# A nanobody against a PepSY domain-containing protein, mutation by mutation

Target, PepSY domain-containing protein from Rhodobacterales (possibly one domain of it): MTDQNPPDDPAPLVTRDESGFTVDATLIAQGLDLPLHAIARAMSTGAITTRHERGEGEDEGRFRLNFLYRGRTFRLTVDGEGRIISQARFGAAPE

Starting nanobody, numbered sequentially along the chain: EVQLVESGGGVVQPGGSLRLSCVASRIIVSLRDMAWYRQTPGNQRDWLATIFADGIKVYADSVKGRFTVSRDNAKNTVYLQMNSLRPEDTALYYCRDDNYDYWGQGTLVTVSS

Folding the sequences together gives this model.
Amino acid sequence: MTDQNPPDDPAPLVTRDESGFTVDATLIAQGLDLPLHAIARAMSTGAITTRHERGEGEDEGRFRLNFLYRGRTFRLTVDGEGRIISQARFGAAPE
Amino acid sequence: EVQLVESGGGVVQPGGSLRLSCVASRIIVSLRDMAWYRQTPGNQRDWLATIFADGIKVYADSVKGRFTVSRDNAKNTVYLQMNSLRPEDTALYYCRDDNYDYWGQGTLVTVSS
Repeated sequence: MTDQNPPDDPAPLVTRDESGFTVDATLIAQGLDLPLHAIARAMSTGAITTRHERGEGEDEGRFRLNFLYRGRTFRLTVDGEGRIISQARFGAAPE
Repeated sequence: EVQLVESGGGVVQPGGSLRLSCVASRIIVSLRDMAWYRQTPGNQRDWLATIFADGIKVYADSVKGRFTVSRDNAKNTVYLQMNSLRPEDTALYYCRDDNYDYWGQGTLVTVSS
């Protein structure tokens, strides 16, 4: 497999293959306002759920990947290769 | 009753590869959030990877880049491809349907030189 990344680039936070998208757990933790050490427990309890949306019309070629946790939503908008177009958070706890 | 049968464990050298299989009955794996765990003696099960019903995949940092979760819906099977194995990957590996708290019997992976 040819590596298309330049030297010293960090690993992509979202990638896609024929089976679907892969999303980095650290990015999910940050987006859901979870401590990094809590992500494994949140995943293992089934408390995080997902919703996958495909864009149509003007949004063709874009995808929304939503992660939901205890009333919080972290939304990634990505292209067909997993490049992040935008990020949004809803229902985040006040700071 | 739901059954999950793990297989594919064995003894490999460091740097080696194994593919684990989890064959499910009485559930449809593509409709479930399915996950892999491992357990060493005296410790709790550690979460490794989840493949969500919609196909999104997430990995624990300890296995990211080395392990790949996948499924074959026609065979109702979830896989864990394990590459670049290390001695610390030695454990009993389990498949789980997160929605129903069902556990398979586990398959033993031993990584030793």

Every structure here is a computer model, and every verdict on binding rests on a predicted score for the interface, not on a measurement.

## V58F with R96H

Q: The working design is, for now, the starting nanobody. What happens when Val58 in CDR2 becomes Phe and Arg96 in CDR3 becomes His?

A: Together, the two mutations are predicted to be severely damaging, so neither is kept. Val58 had packed against the target's Ala25, Ile28 and Met43, all on helices, while the Arg96 side chain hydrogen-bonded to the backbone of the target's Ser44. With both changed, the model no longer places the nanobody reliably. Phe may be too large for the space Val filled, but this trial cannot separate the two mutations.

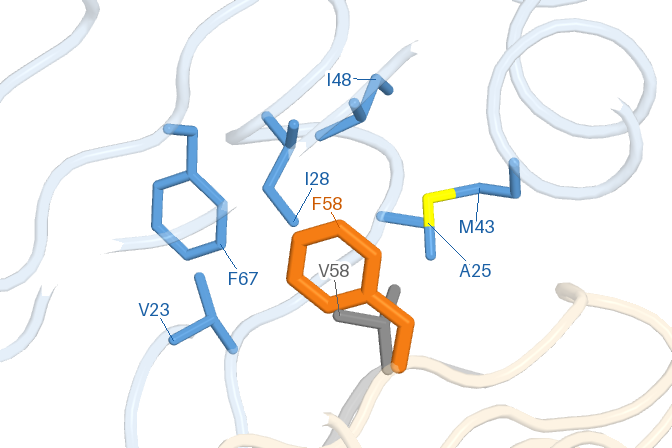
V58F in close-up, with the old side chain gray, the new one orange and target residues including Ala25, Ile28 and Met43 blue, the variant laid onto the earlier pose. The close-ups each come from a single predicted structure, whose polar contacts are dashed; the discussion ignores those that don't recur across predictions.

## V58L

Q: What does Leu do at position 58, with everything else in the working design unchanged?

A: Binding is predicted to diminish sharply, and Val58 stays. Leu is as greasy as Val and only a little larger, yet the modelled contacts with the target's Ala25, Ile28 and Met43 can no longer be trusted. That suggests a snug site, where even a modest increase in size is unwelcome.

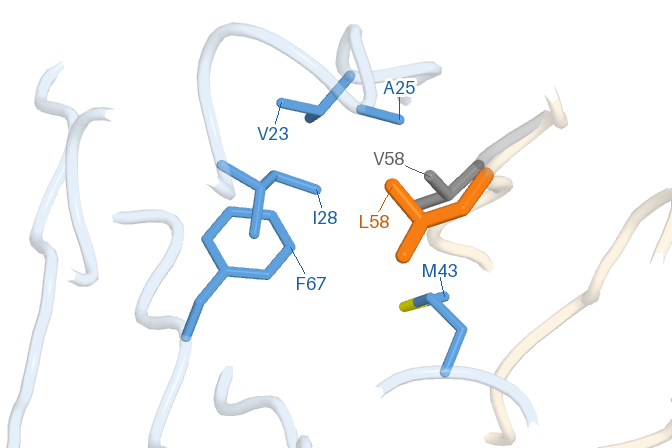
V58L in close-up, laid onto the earlier pose, near the target's Ala25, Ile28 and Met43.

## F52W with K57R

Q: Two CDR2 residues change at once: Phe52 to Trp and Lys57 to Arg. How does the pair fare?

A: This pair is predicted to be severely damaging, and the working design stands. Phe52 had packed on the target's Met43, Ile48 and Thr50. Lys57 had formed a salt bridge with the target's Asp17, a hydrogen bond to Ser19 and backbone hydrogen bonds with Phe21 and Val23, while packing on Thr22. None of this survives in a dependable model. Arg keeps the positive charge, so charge loss is not the explanation; the larger side chains may fit poorly, though which one matters is unresolved.

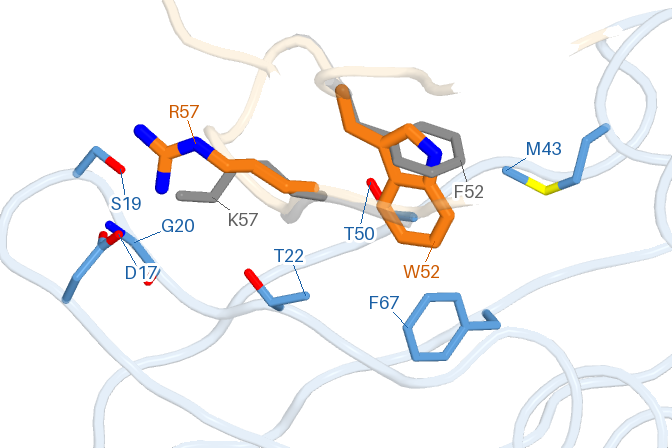
F52W and K57R in close-up, laid onto the earlier pose, with target residues including Asp17, Ser19, Met43 and Thr50.

## R32H

Q: Arg32 lies in CDR1. What follows when it becomes His?

A: R32H is predicted to be advantageous, by a plain margin, and is carried forward. Neither Arg32 nor His32 holds a steady contact with the target. The one listed change is elsewhere: the binder's Tyr37 side chain loses its hydrogen bond to the backbone of the target's Ser44, which would not by itself suggest a gain. The contacts leave this improvement unexplained.

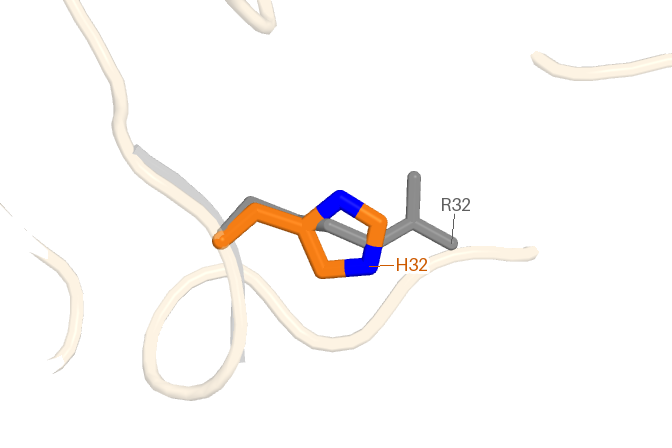
R32H in close-up, with no target residue near enough to be drawn.

## F52L

Q: The working design now carries His32. Can Leu stand in for Phe52 in CDR2?

A: The swap is predicted to be severely damaging, so Phe52 remains. Phe52 packs on the target's Met43, Ile48 and Thr50, and with Leu the binding arrangement becomes unreliable. Leu is still hydrophobic but lacks the flat aromatic ring, so greasiness alone is probably not enough here.

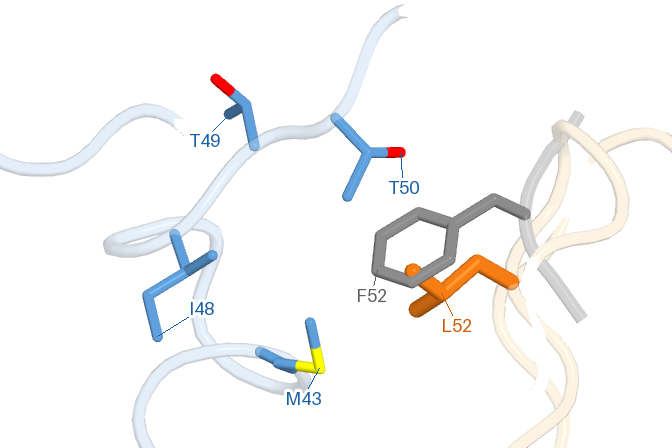
F52L in close-up, with the target's Met43, Ile48, Thr49 and Thr50.

## I56F

Q: What is the effect of replacing Ile56, also in CDR2, with Phe?

A: A large loss of binding is predicted, and the mutation is dropped. Ile56 packs on the target's Thr50, Leu65 and Phe67, a patch formed by strands. Phe is hydrophobic too, but the model loses confidence in the whole arrangement. A likely reason is size: the bulky ring may not fit where the branched Ile does.

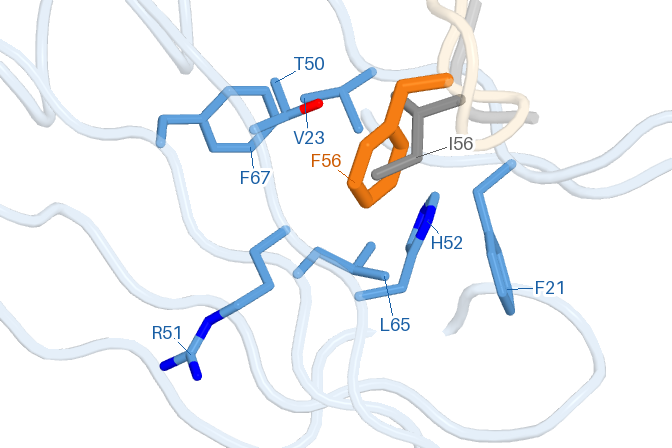
I56F in close-up, with target residues including Thr50, Leu65 and Phe67.

## V58F with R96Q

Q: Phe58 returns, now alongside Gln in place of Arg96. How does this combination do?

A: It is predicted to be severely damaging, and the working design keeps Val58 and Arg96. The packing of Val58 on the target's Ala25, Ile28 and Met43 and the Arg96 hydrogen bond to the backbone of Ser44 both lose reliable support. Gln is polar but uncharged, so it may not replace Arg, yet Phe58 could equally be at fault.

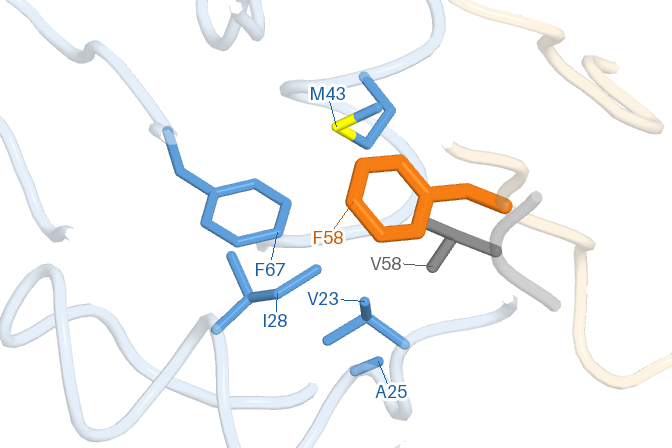
V58F in close-up, with target residues including Ala25, Ile28 and Met43.

## Y59S

Q: At the end of CDR2, Tyr59 becomes Ser. Does the small side chain change the prediction?

A: Hardly: the mutation is predicted to be tolerated, with no clear gain, so Tyr59 stays. Tyr59 packs on the target's Thr22, whereas Ser59 only grazes Ala25. Elsewhere, the binder's Trp47 gains packing on the target's Ile39, and the Asp54 side chain gains a hydrogen bond to the backbone of Arg51. Against that, the binder's Thr50 loses its packing on Met43, and the binder's Asp61 sits near the like-charged Asp24. These shifts may roughly cancel.

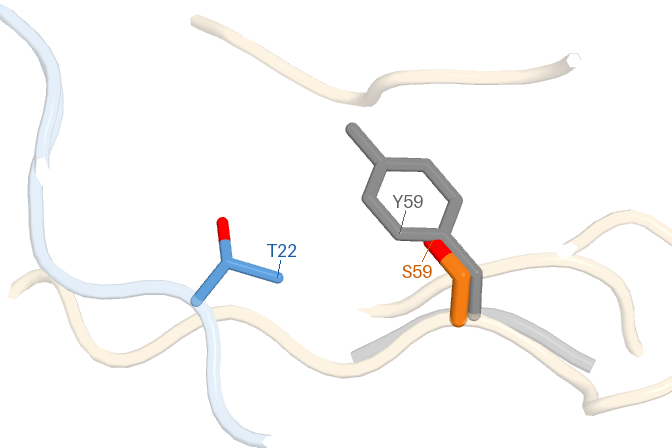
Y59S in close-up, beside the target's Thr22.

## D33N with F52Y

Q: Asp33 in CDR1 becomes Asn while Phe52 in CDR2 becomes Tyr. What does the pair do?

A: Predicted binding is about unchanged; the pair is tolerated but not adopted. Asp33 had only skimmed the target's Ile48, and Asn33 has no steady contact. Tyr52 keeps the packing on Met43, Ile48 and Thr50, adds Thr49, and hydrogen-bonds to the backbone of Ile48. Tyr retains an aromatic ring, which probably helps it stand in for Phe.

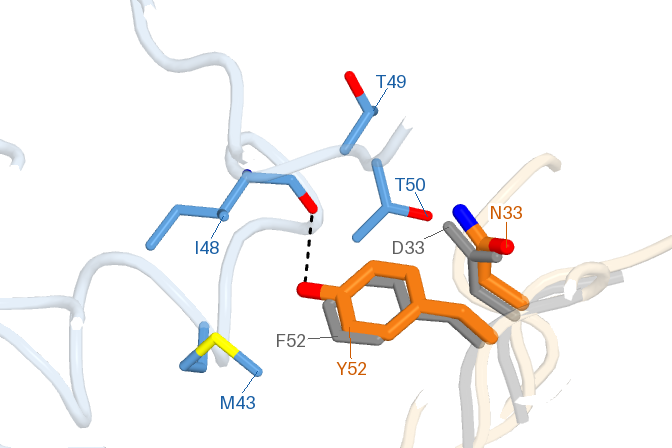
D33N and F52Y in close-up, with the target's Met43, Ile48, Thr49 and Thr50.

## V58E

Q: What if Val58 is exchanged for the acidic residue Glu?

A: V58E is predicted to be severely damaging, and Val58 is retained. Val58's neighbors on the target, Ala25, Ile28 and Met43, are all nonpolar, and the model can no longer seat the nanobody dependably against them. Burying a negative charge among such side chains is likely to be costly, on top of Glu's greater size.

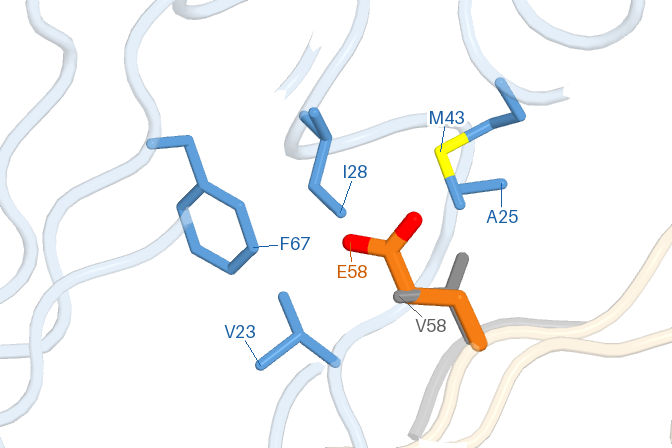
V58E in close-up, laid onto the earlier pose, near the target's Ala25, Ile28 and Met43.

## T50Y with Y59N

Q: Two more CDR2 positions change together: the binder's Thr50 to Tyr and Tyr59 to Asn. What is the result?

A: Together they are predicted to diminish binding severely, and neither is kept. Yet many contacts persist. Tyr50 still packs on the target's Met43, as Thr50 did, and Asn59 lightly touches Thr22 and Ala25 where Tyr59 had packed on Thr22. Phe52 even gains packing on the target's Thr49, and Asp61 on Leu36. The contacts do not account for so large a loss. Tyr50's bulk may be a problem, but the mutations were not separated.

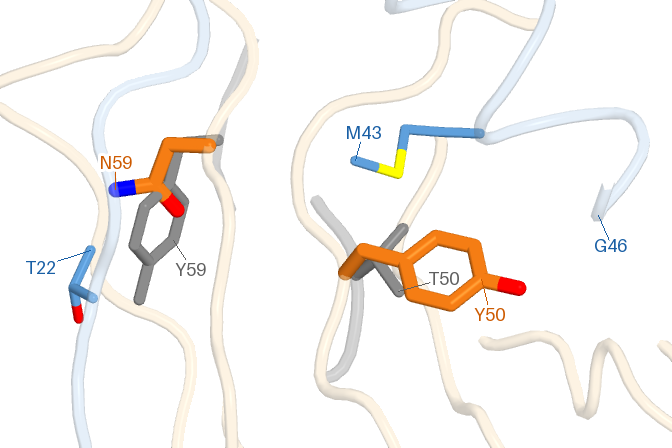
T50Y and Y59N in close-up, with the target's Thr22, Met43 and Gly46.

## F52D with K57H

Q: How does the working design respond when Phe52 becomes Asp and Lys57 becomes His?

A: The pair is predicted to be severely damaging and is discarded. Phe52's packing on the target's Met43, Ile48 and Thr50 is no longer reliably modelled, nor are Lys57's salt bridge with Asp17 and its hydrogen bonds with Ser19, Phe21 and Val23. Asp is small and charged, a poor match for a greasy contact, while His is a weaker partner for an acid than Lys. Either change could be responsible.

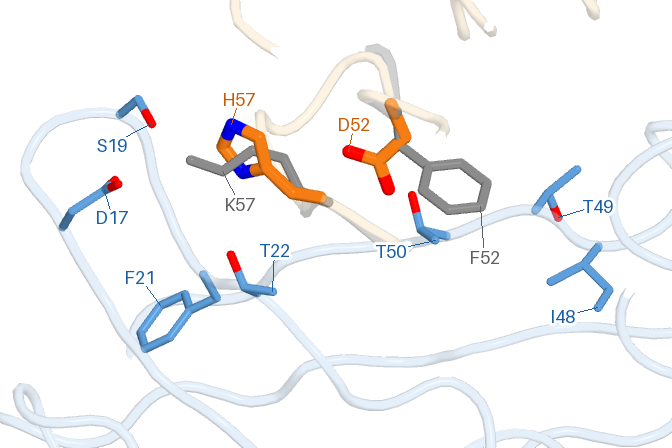
F52D and K57H in close-up, laid onto the earlier pose, with target residues including Asp17, Ser19, Ile48 and Thr50.

## G55Y

Q: Gly55, in CDR2, has no side chain to speak of. What does Tyr do there?

A: It is predicted to be damaging, plainly though not drastically, and Gly55 stays. Gly55 lightly touches the target's Ser19, Gly20 and Phe21. Tyr55 packs on Ser19 and forms a backbone hydrogen bond with Phe21, while Asp54 packs on the target's Thr50 and its side chain hydrogen-bonds to the backbone of Arg51. The binder's Thr50 loses Met43. More contacts with a worse result is a puzzle these contacts do not solve; crowding by the large ring is one possibility.

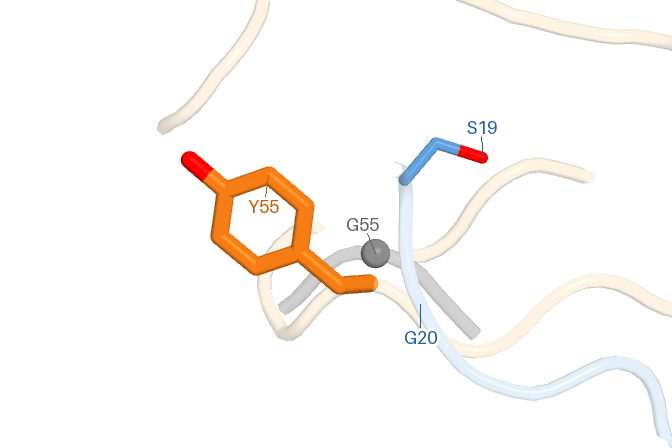
G55Y in close-up, with the target's Ser19 and Gly20.

## V58F

Q: Here Phe58 is tested with no companion mutation. What does it do on its own?

A: Alone, it is predicted to be severely damaging, so Val58 stays. The packing on the target's Ala25, Ile28 and Met43 again loses dependable support. Phe58 is therefore enough to cause a large loss in the working design, which fits the idea that this site has little room. The role of Arg96 in the earlier pairs remains open.

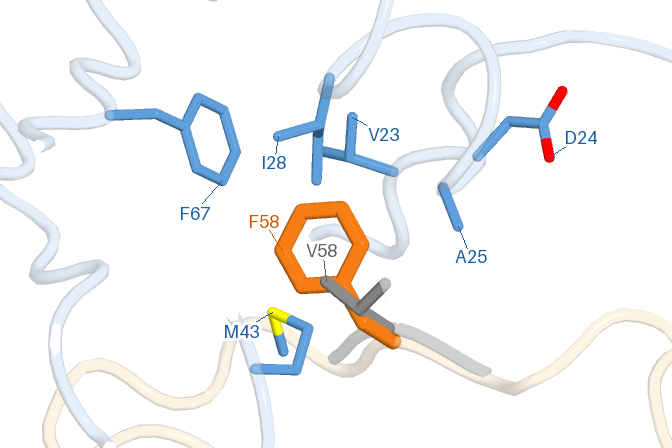
V58F in close-up, laid onto the earlier pose, with target residues including Ala25, Ile28 and Met43.

## I56Y

Q: And Tyr in place of Ile56?

A: Tyr56 is predicted to be severely damaging, and Ile56 is kept. The contacts with the target's Thr50, Leu65 and Phe67 are no longer modelled with confidence. Like Phe, Tyr brings a large ring to this position, so excess size again seems a reasonable explanation.

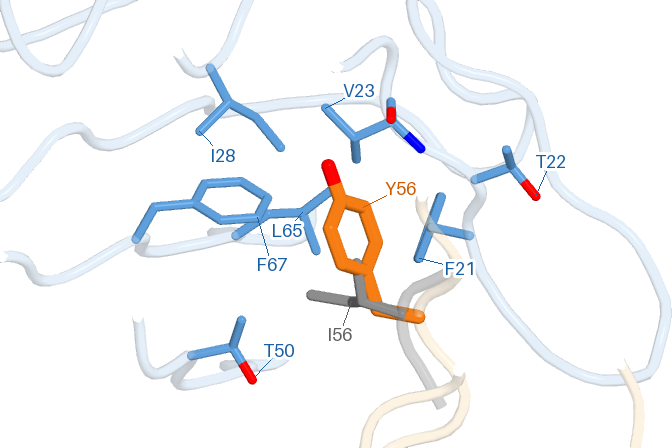
I56Y in close-up, laid onto the earlier pose, with target residues including Thr50, Leu65 and Phe67.

## D54T with G55S

Q: Neighboring CDR2 residues change together: Asp54 to Thr and Gly55 to Ser. Where does that leave binding?

A: The pair is predicted to boost binding plainly, and both mutations are carried forward. Asp54 hydrogen-bonded to the target's Thr50 and packed on His52. Thr54 keeps both interactions and also packs on Thr50 and Arg51. Ser55, like Gly55, merely brushes Ser19, Gly20 and Phe21. Thr's uncharged side chain, with its methyl group, may suit this strand surface better, though the trial does not isolate it.

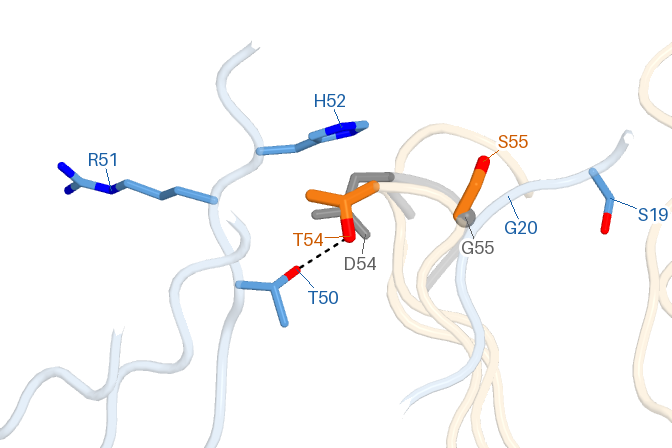
D54T and G55S in close-up, with target residues including Ser19, Thr50, Arg51 and His52.

## D98L

Q: The working design now has His32, Thr54 and Ser55. What changes when Asp98 in CDR3 becomes Leu?

A: D98L is predicted to be advantageous, again plainly, and joins the working design. Asp98 made only slight contact with the target's Met43 and Gly46; Leu98 packs on Gly46. The binder's Trp47 also gains packing on Ser44, and Phe52 on Thr49. A hydrophobic side chain probably suits this spot near Met43 better than a charged one.

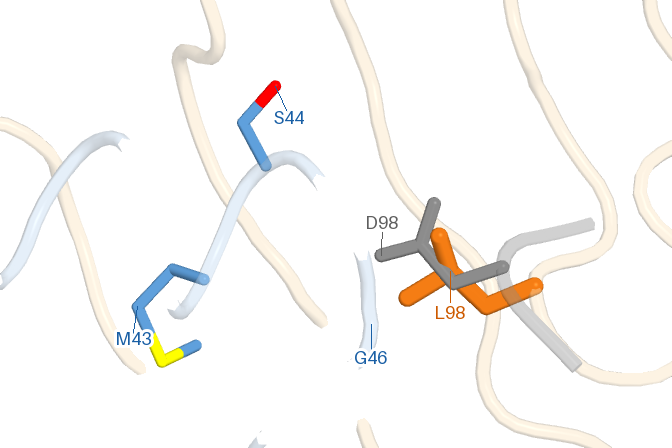
D98L in close-up, with the target's Met43, Ser44 and Gly46.

## S55G with D101G

Q: Ser55 reverts to Gly, and Asp101 in CDR3 also becomes Gly. Does the prediction move?

A: Not noticeably: the pair is predicted to be tolerated, and the working design keeps Ser55 and Asp101. Gly55 touches the target's Ser19, Gly20 and Phe21 as lightly as Ser55 did, and position 101 has no steady target contact either way. Small residues at 55 seem interchangeable, which hints that Thr54 mattered more in the earlier pair, without proving it.

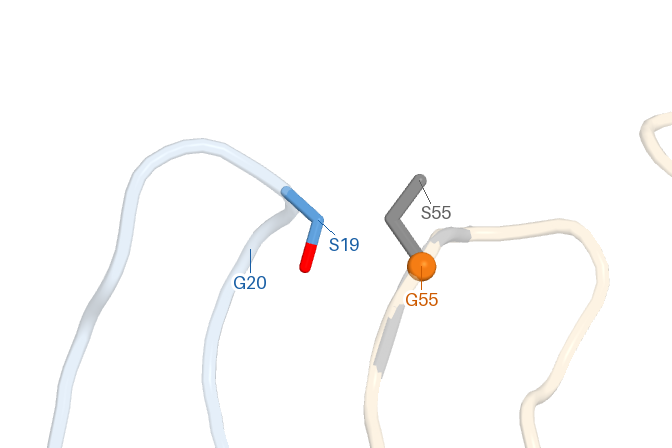
S55G in close-up, with the target's Ser19 and Gly20.

## L98V

Q: Is Val as good as Leu at position 98?

A: Much the same, by prediction; the mutation is tolerated, and Leu98 stays. Leu98 packs on the target's Gly46, while the shorter Val98 only just reaches it. Both are hydrophobic, and that shared character may matter more than the exact reach.

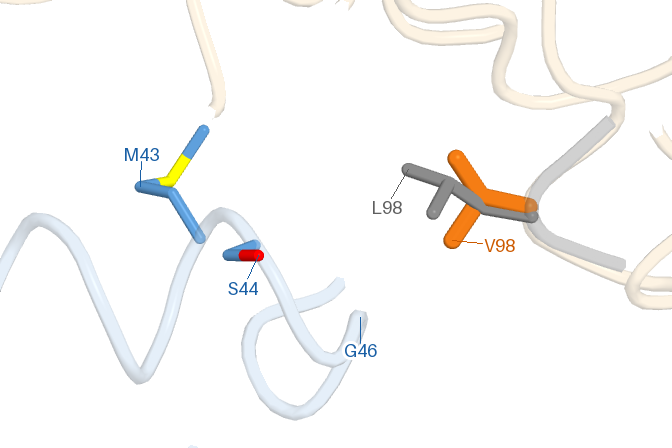
L98V in close-up, with the target's Met43, Ser44 and Gly46.

## The final design

The best design carries R32H, D54T, G55S and D98L, and its binding is predicted to be far better than the starting nanobody's: EVQLVESGGGVVQPGGSLRLSCVASRIIVSLHDMAWYRQTPGNQRDWLATIFATSIKVYADSVKGRFTVSRDNAKNTVYLQMNSLRPEDTALYYCRDLNYDYWGQGTLVTVSS

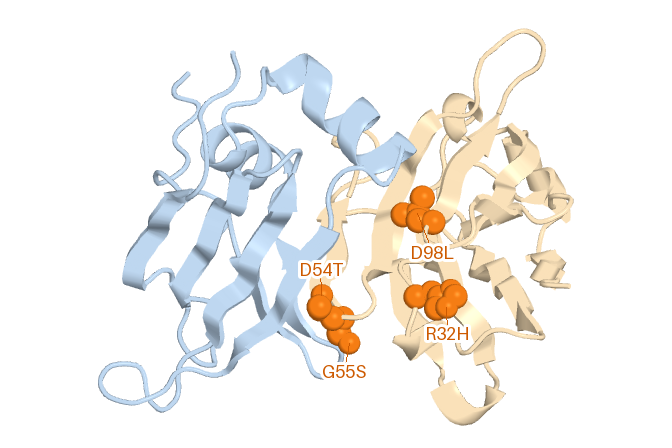
The whole final complex, with the target pale blue, the binder pale orange and the side chains that differ from the start shown as orange spheres.

## What this target wants from a binder

The predictions favor a CDR2 that fits closely against the target's helices and strands. Position 58 calls for a compact hydrophobic residue: Val packs on Ala25, Ile28 and Met43, and Leu, Phe and Glu all fail. Position 56 favors Ile against Thr50, Leu65 and Phe67; the larger rings of Phe and Tyr are to be avoided. Position 52 favors an aromatic residue of moderate size. Phe works and Tyr is tolerated alongside D33N, but Leu fails, while Trp and Asp fail only in pairs that also alter Lys57.

Lys57 itself, with its salt bridge to Asp17, looks worth keeping, though it was never changed alone. The same caution covers Arg96, which reaches the backbone of Ser44. Thr at 54 looks favorable on the strand around Thr50, and position 55 is best kept small. Position 59 is more forgiving, since Ser is tolerated there. At 98, a hydrophobic residue is preferred over Asp near Met43 and Gly46. His32 helps in the predictions for reasons the contacts do not show, a reminder that counting contacts alone can mislead.